# Nanobody mutations at a charged surface of ribonuclease P protein component 4

This site on ribonuclease P protein component 4 from Saccharolobus islandicus posed a mixed chemical problem. Charged helical side chains lay beside loops bearing hydrophobic residues and exposed backbone, so a binder had to cover nonpolar surface without stranding polar groups.

Target sequence: MRIKNKIKKRIIELIELAYITARKGDLELAREYIKLAEMYSRKGRIKIPLKYKRMFCRKCYTPLITGVTERRRIRSKILIRTCLICNWQRRYVLSRNKGSNKEN

Starting nanobody, numbered sequentially rather than by an antibody scheme: QVQLVESGGGLVQPGGSLRLSCAASGFTFSSSTMTWVRQAPGKGPEWIAVINKKGYTVRTDSTKGRFTISRDNAKNTLYLQMTSLKPEDTALYYCAKDSGSRSGLDYRGPGTQVTVSS

In silico complex, binder last:
């Protein structure tokens, strides 16, 4: 396994651990795991897969757990995800999904 | 200076109720996301409930809907209404201000002790 693939696996594991940790009620530790995952991604120039990048708030690093730390609404074929910690929103167009509605 | 001061803790029998208060000063309370956190002996901190500036609330599943967070912006006060208390709810309860950023919780109070014992 190449060194970049090992680092990418560690990034994914940290994001998954952050989600589990937040569900158990330790939100501060969960946010630290996201911070560490982002640091590895930045320093290693390794893109976080989109599936995992959508698992946390980019503004405050809160793992996004529907009905707990995030709210989802659908309006006119647009999915609106709101981080309930910092109120940052992301919008996704549902009819043409991937790549067409990049996050800001 | 930011100050958060909790009150309303104490000794209570199982099944009882308590209302915790957190008096806030030194920042714009009405614009801040506020959190109740508890820490039991030998455990890490546990987030219980959050209320944001728009009044949306979320609660951790572990309390099974028994605790309700609220705020009174006119009094700069955060509340936690606790009902059907159990021995496992025994902990130091503190309020915290969320930075709304990657810095996480930036201020917390000293806490108020809740002890549930028969």
């Amino acid at each position: 396994m190449r060194i970049k693939n090992k680092i990418k696996k560690r990034i994914i594991e940290l994001i998954e651990l952050a989600y589990i940790t937040a569900r158990k009620g330790d939100l501060e530790l969960a946010r630290e795991y996201i911070k560490l995952a982002e640091m590895y991604s930045r320093k290693g120039r390794i893109k976080i897969p989109l599936k995992y990048k959508r698992m946390f708030c980019r503004k405050c690093y809160t793992p996004l757990i529907t009905g707990v730390t995030e709210r989802r609404r659908i309006r006119s074929k647009i999915l609106i995800r709101t981080c309930l910690i910092c109120n940052w929103q992301r919008r996704y167009v549902l009819s043409r999904n991937k790549g067409s509605n990049k996050e800001n | 200076q930011v100050q958060l001061v909790e009150s309303g803790g104490g000794l209570v029998q199982p099944g009882g109720s308590l209302r915790l208060s957190c008096a806030a000063s030194g920042f714009t309370f009405s614009s801040s996301t506020m959190t109740w956190v508890r820490q039991a002996p030998g455990k890490g901190p546990e987030w219980i409930a959050v209320i944001n500036k728009k009044g949306y609330t979320v609660r951790t599943d572990s309390t099974k809907g028994r605790f309700t967070i609220s705020r009174d912006n006119a009094k700069n006060t955060l509340y936690l209404q606790m009902t059907s208390l159990k021995p496992e709810d025994t902990a130091l309860y503190y309020c915290a201000k969320d930075s709304g950023s990657r810095s996480g919780l930036d201020y917390r109070g000293p806490g108020t002790q809740v002890t549930v014992s028969s």

All structures were computed, and each mutation's effect was inferred from the predicted interface rather than measured. Each mutant was made from, and compared with, the best design so far, called the reference.

Initially, the binder's framework Trp47 lay against target Gly25, Leu27 and Val68. CDR1 and CDR2 gathered around target Leu84, Ile85 and Asn87, while CDR3 reached target Glu28, Arg31, Lys59 and Tyr61.

## Y56E+S101T

In predicted binding, Y56E+S101T far outperformed the starting design. In CDR2, Tyr56 had hydrogen-bonded to target Arg71 and rested against it and Leu84. Glu56 instead formed a salt bridge with that arginine and a hydrogen bond to target Asn87. CDR3 position 101 remained peripheral. Charge pairing seemed the likeliest explanation, although this mutant did not separate the mutations. Both were carried forward.

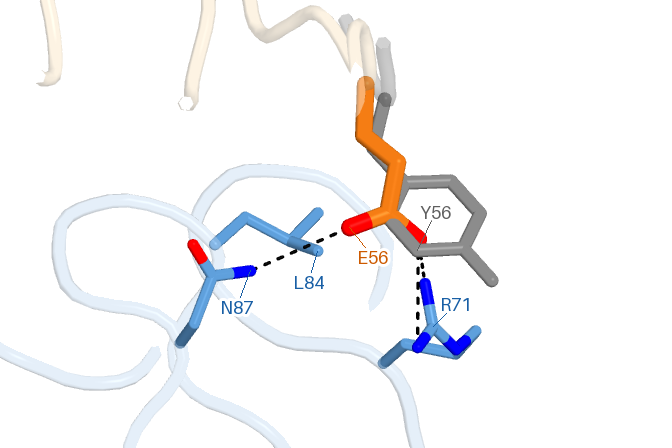
Y56E near target Arg71, Leu84 and Asn87, with the old side chain gray, the new one orange and target residues blue. Dashes in these pictures mark polar contacts in a single prediction; the text follows the consensus of the predictions, so the two can differ.

## K53R+E56Y+T101S

K53R+E56Y+T101S was predicted to leave the nanobody binding far less tightly. It undid both earlier mutations and altered CDR2 Lys53, which had only grazed target Asn87. No reliable pose emerged, though losing the salt bridge to target Arg71 plausibly contributed.

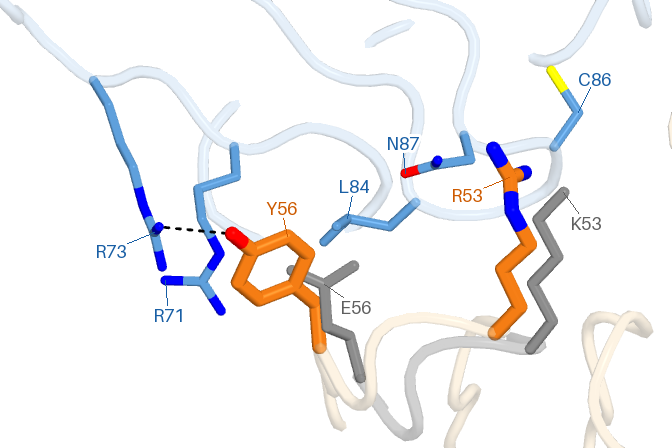
E56Y and K53R with target Arg71, Arg73, Leu84, Cys86 and Asn87.

## R102M+G104T

With R102M+G104T in CDR3, the predicted hold loosened greatly, and the pose became uncertain. Arg102 had lain against target Tyr61 and made backbone-mediated hydrogen bonds with target Lys35 and Lys59. Gly104 had made little contact, but threonine there may have restricted the loop's shape.

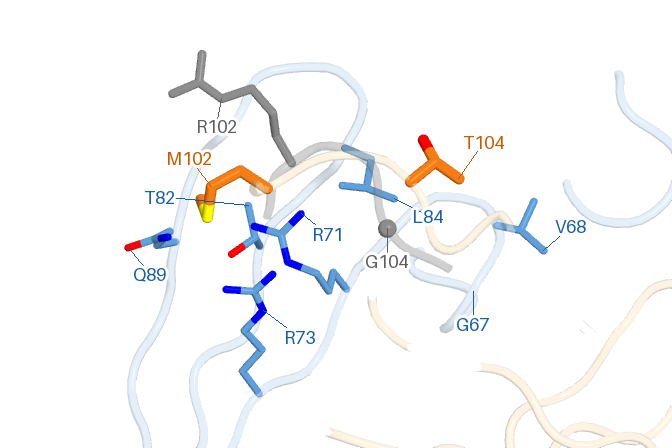
R102M and G104T, with the old binder overlaid on the new pose, near target Val68, Arg71 and Leu84.

## V58Y+R59M+L105N

The V58Y+R59M+L105N mutant fell far below the reference in computed binding and could not be placed reliably. In CDR2, Val58 had contacted target Val68 and Leu84, while Arg59 was marginal. CDR3 Leu105 had leaned on target Glu28. Extra bulk at 58 or polarity at 105 might have disturbed that packing.

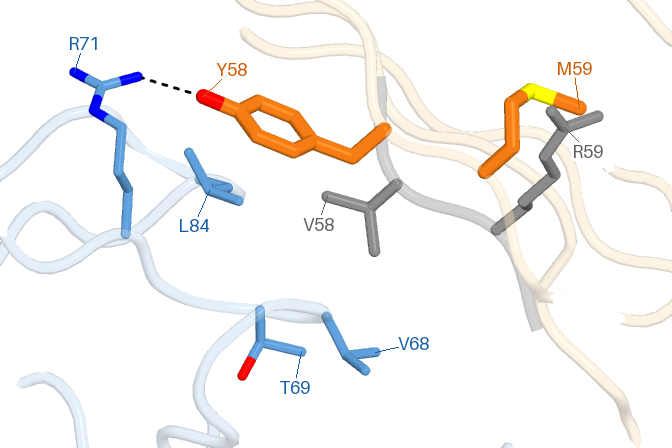
V58Y and R59M with target Val68, Thr69, Arg71 and Leu84.

## V58G

V58G left the nanobody binding about as tightly in the prediction, and was not kept. Glycine gave up most contact with target Val68 and Leu84, but binder Val50 now reached that leucine, perhaps compensating.

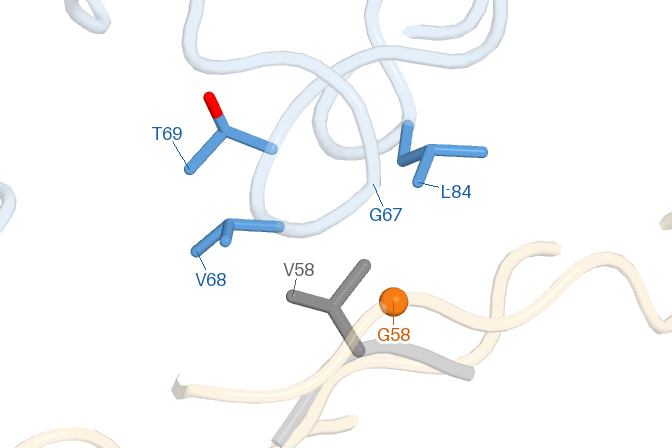
V58G beside target Gly67, Val68, Thr69 and Leu84.

## V58G+D106L

With V58G+D106L, the modelled hold stayed about the same, so the reference stood. Binder Val50 again met target Leu84 as position 58 withdrew. In CDR3, Asp106 had lacked a steady partner and leucine only brushed target Glu28, consistent with a peripheral position.

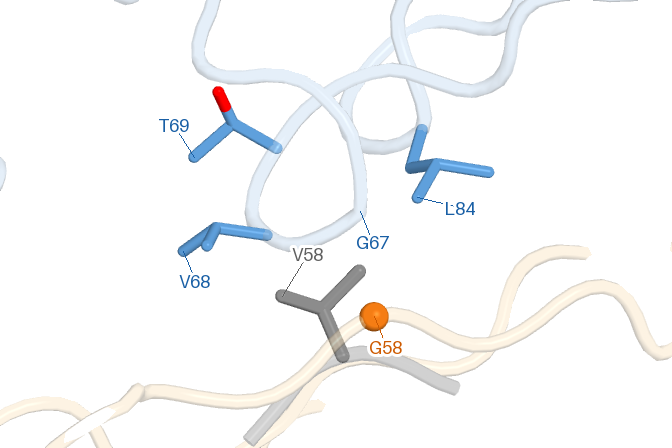
V58G in the double mutant, beside target Gly67, Val68, Thr69 and Leu84.

## T33I

The T33I mutant outperformed the reference in predicted binding and replaced it. In CDR1, Thr33 had touched target Ile85 and hydrogen-bonded to its backbone. Isoleucine lost that bond but covered both target Ile85 and Cys86, while binder Lys54 gained contact with target Asn87. Broader nonpolar packing apparently outweighed the missing hydroxyl.

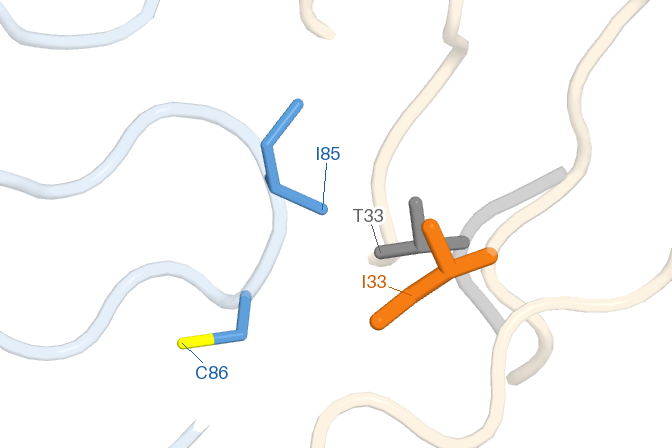
T33I beside target Ile85 and Cys86.

## D98H

D98H was expected to leave binding far weaker. In CDR3, Asp98 had formed a salt bridge with target Arg31, which a largely neutral histidine could not reproduce. That loss may have mattered here, but the new pose was too uncertain to interpret.

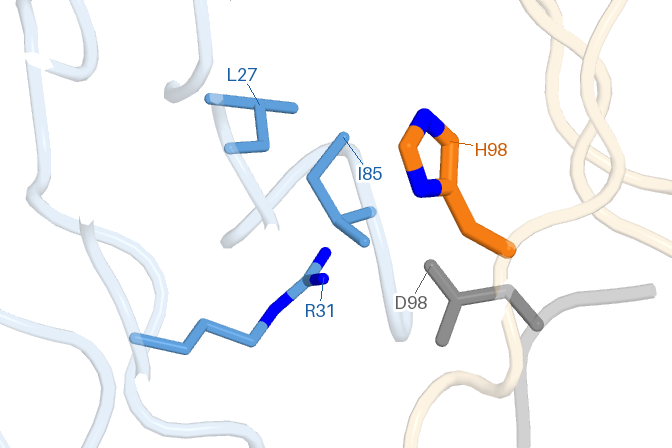
D98H with target Leu27, Arg31 and Ile85.

## D98Y+R102L+L105R

With D98Y+R102L+L105R, the computed hold slackened severely, leaving no dependable pose. Three CDR3 contacts were altered together: Asp98 with target Arg31, Arg102 with target Tyr61 and nearby backbone, and Leu105 with target Glu28. Their separate costs could not be assigned.

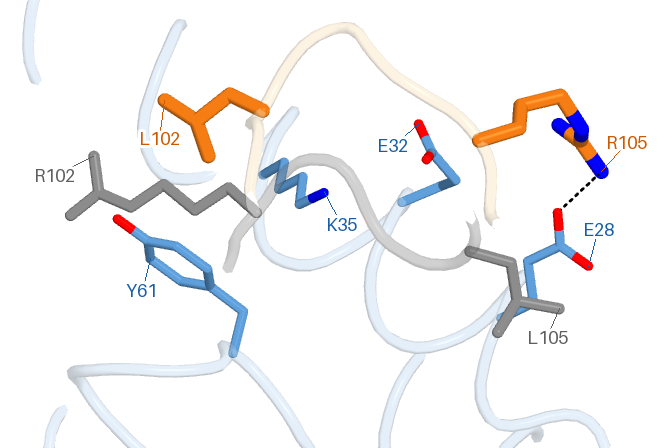
R102L and L105R, with the old binder overlaid on the new pose, near target Glu28, Glu32, Lys35 and Tyr61.

## I33S+V58G

The I33S+V58G mutant underperformed the reference in modelled binding. Ser33 hydrogen-bonded to target Asn87 and the backbone of Leu84 and Ile85, but lacked isoleucine's packing against target Cys86. Gly58 largely let go of target Leu84. The new hydrogen bonds, which must compete with water, seemingly did not repay the combined loss of nonpolar surface.

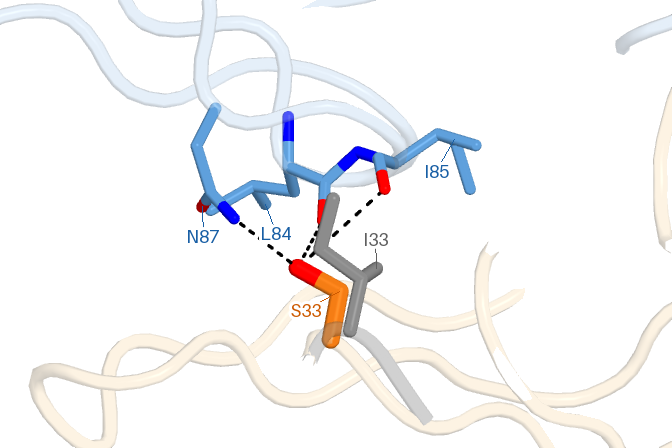
I33S, with the old binder overlaid on the new pose, near target Leu84, Ile85 and Asn87.

## E56R+D98F+G100N

E56R+D98F+G100N was predicted to leave the nanobody binding less tightly, in a shifted pose. Arg56 still hydrogen-bonded to target Asn87 but put positive charge beside target Arg71. Phe98 lay against target Arg31 and Ile85, and CDR3 position 100 stayed marginal. Losing both salt bridges and adding repulsion probably outweighed the new packing.

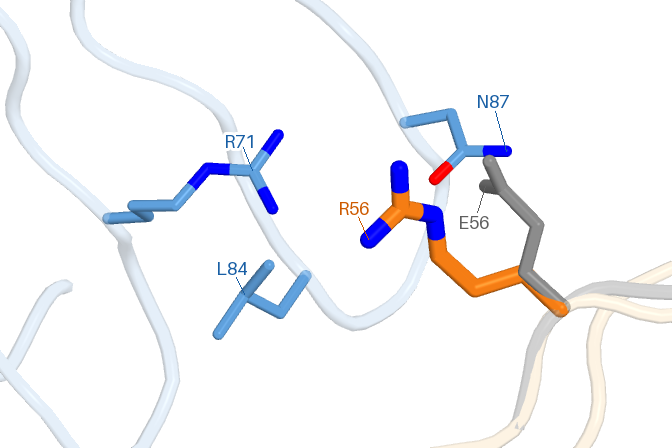
E56R, with the old binder overlaid on the new pose, near target Arg71, Leu84 and Asn87.

## V58G on the Ile33 background

With V58G alone added to this reference, the predicted hold loosened sharply. Valine's contact with target Leu84 had been dispensable when the binder carried Thr33, so the cost of glycine appeared to depend on position 33. Without a trustworthy pose, the contacts could not explain why.

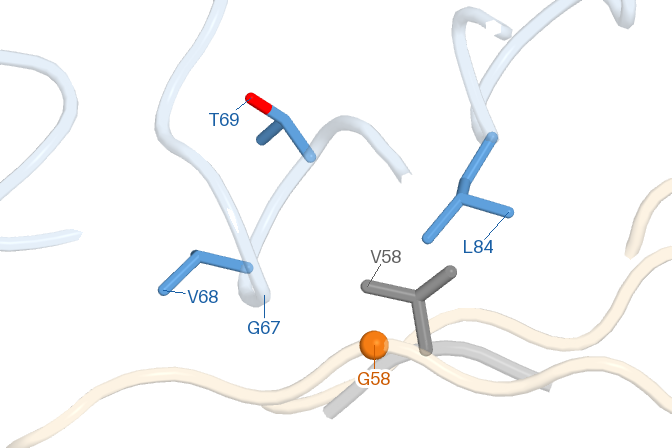
V58G with target Gly67, Val68, Thr69 and Leu84.

## E56Y

The E56Y mutant trailed the reference in computed binding. Tyrosine only skimmed target Arg71 and Asn87, where glutamate had made a salt bridge and a hydrogen bond. This reversion isolated position 56 and supported the inference that a carboxylate suited those neighbours.

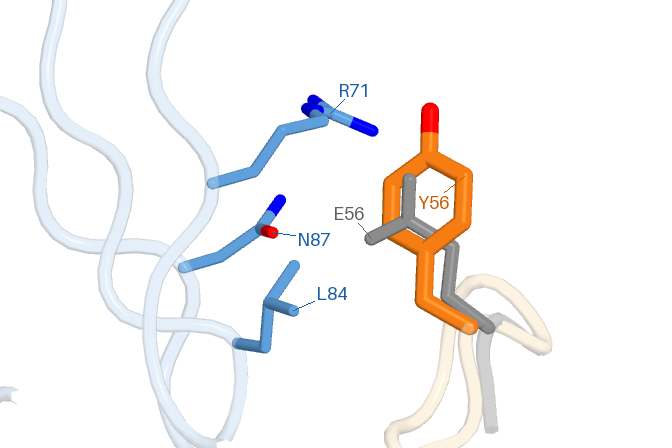
E56Y beside target Arg71, Leu84 and Asn87.

## D98L+T101S+G104P

D98L+T101S+G104P was expected to weaken binding greatly, and gave no well-defined pose. Leucine removed the charge paired with target Arg31. Binder Thr101 and Gly104 had scarcely met the target, although proline could have distorted the CDR3 backbone.

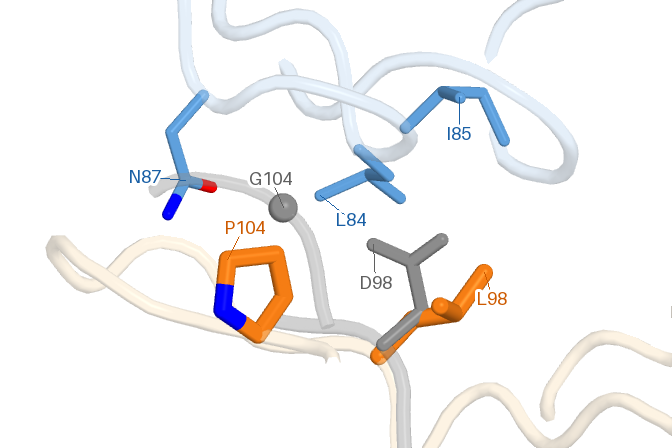
D98L and G104P, with the old binder overlaid on the new pose, near target Leu84, Ile85 and Asn87.

## D98L

With only D98L present, the modelled hold again became far looser. Leucine lost the salt bridge and hardly reached target Arg31 or Ile85, while binder Asn52 and Lys54 lost their packing against target Asn87. Unlike phenylalanine earlier, it seemed to offer little contact in exchange for the charge.

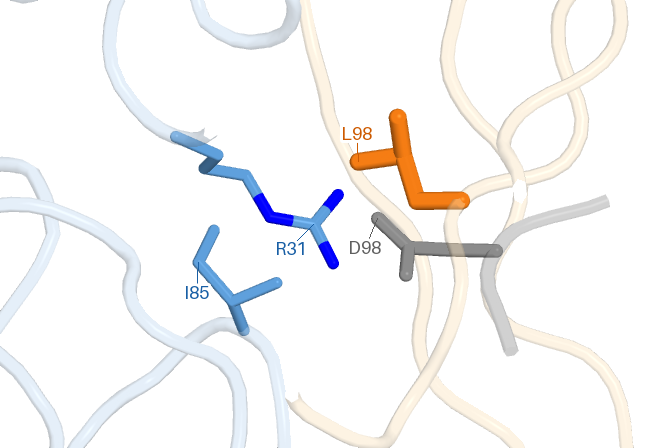
D98L with target Arg31 and Ile85.

## D98W+T101Y

The D98W+T101Y mutant fell well short of the reference in predicted binding, with an unresolved pose. It removed the salt bridge to target Arg31 and enlarged a residue that had only grazed target Lys59 and Cys60. Two large rings may also have crowded CDR3.

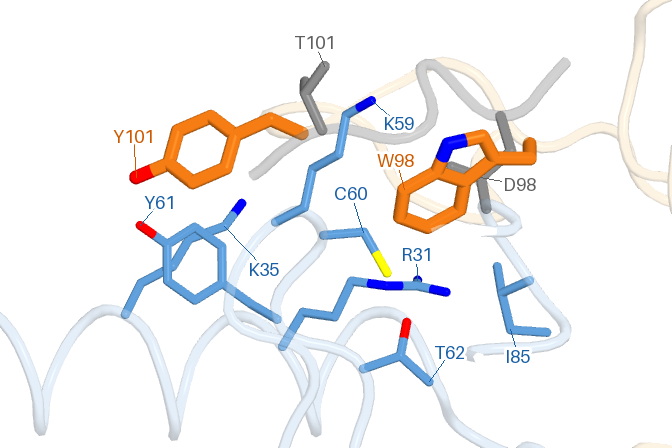
D98W and T101Y with target Arg31, Lys35, Lys59, Cys60, Tyr61 and Ile85.

## I33T+T101S+L105P

I33T+T101S+L105P left computed binding much weaker and the placement doubtful. It removed the isoleucine covering target Ile85 and Cys86 and the leucine against target Glu28. Proline might also have strained CDR3, but no single mutation could be blamed.

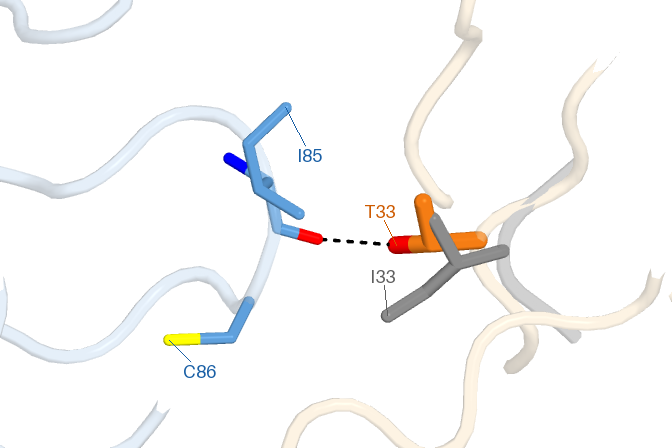
I33T beside target Ile85 and Cys86.

## G100Q

With G100Q, the expected hold loosened drastically, and no credible pose remained. Gly100 had made only glancing contact with target Lys59, Cys60 and Cys86, so lost contacts did not explain the result. CDR3 perhaps needed glycine's small size or backbone freedom.

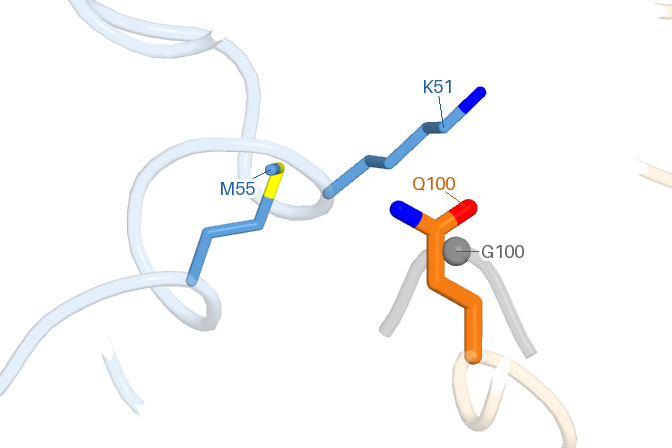
G100Q, with the old binder overlaid on the new pose, near target Lys51 and Met55.

## V58G+D98H+D106L

The V58G+D98H+D106L mutant surpassed the reference in predicted binding, and all three mutations were kept. His98 exchanged the salt bridge with target Arg31 for packing against target Ile85. Gly58 withdrew from target Leu84, and position 106 still had no steady partner. Binder Trp47 gained contact with target Ile85, framework Asp61 met target Val68, and Arg102 added a backbone hydrogen bond to target Arg31. Binder Ile33, however, lost its packing against target Ile85 and Cys86.

V58G and D98H had each been strongly unfavorable alone on this same reference. The gain therefore seemed to come from a joint rearrangement, in which the contacts left the role of Leu106 unexplained.

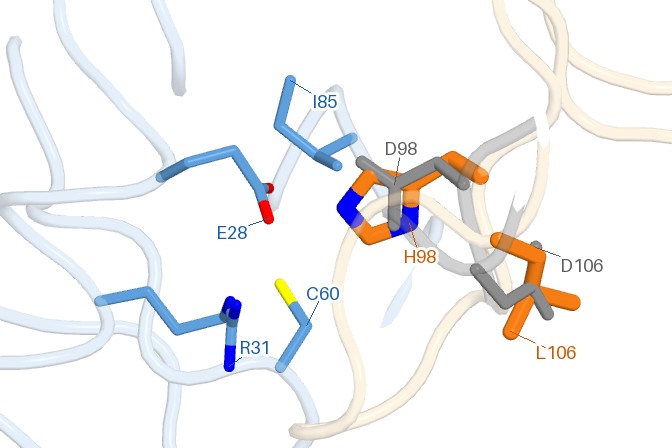
D98H and D106L with target Glu28, Arg31, Cys60 and Ile85.

## T33I+Y56E+V58G+D98H+S101T+D106L

That last mutant was the best overall, with a confidently modelled interface and predicted binding far better than the starting design's.

Final sequence: QVQLVESGGGLVQPGGSLRLSCAASGFTFSSSIMTWVRQAPGKGPEWIAVINKKGETGRTDSTKGRFTISRDNAKNTLYLQMTSLKPEDTALYYCAKHSGTRSGLLYRGPGTQVTVSS

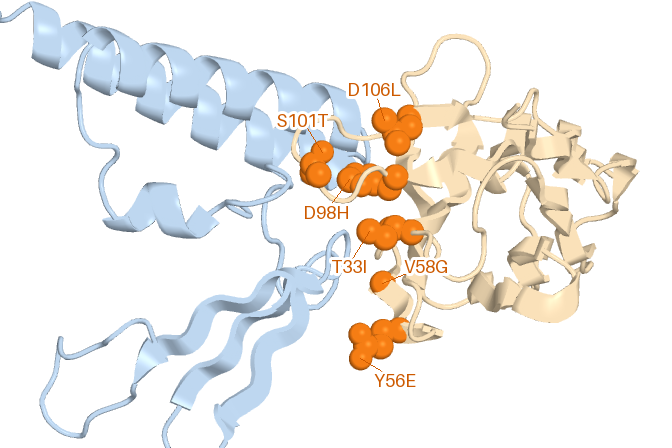
The final complex, with the target pale blue, the binder pale orange and side chains that differ from the start as orange spheres.

## What the predictions favored

In the final model, framework and CDR3 carried much of the interface. The binder's aromatic Trp47 covered target Leu27, Val68, Thr69 and Ile85 and paired backbones with target Gly25, while nonpolar Val50 also met that isoleucine. Binder Arg102 lay along target Cys60 and Tyr61, secured by backbone hydrogen bonds, and Leu105 rested on target Glu28. These looked worth preserving, although 47 and 50 were never mutated, and 102 and 105 changed only in combinations.

Single mutations favored an acid at binder position 56, facing target Arg71, and nonpolar isoleucine over threonine at 33, though neither was among the main final contacts. Position 98 favored aspartate opposite target Arg31, or histidine against target Ile85 when accompanied by Gly58 and Leu106.

The predictions argued against leucine at 98, glutamine at 100 and, on evidence from combined mutations only, positive charge at 56 or proline at 104 or 105. They also favored treating Gly58, His98 and Leu106 as a set, since their joint benefit could not have been guessed from the single mutants.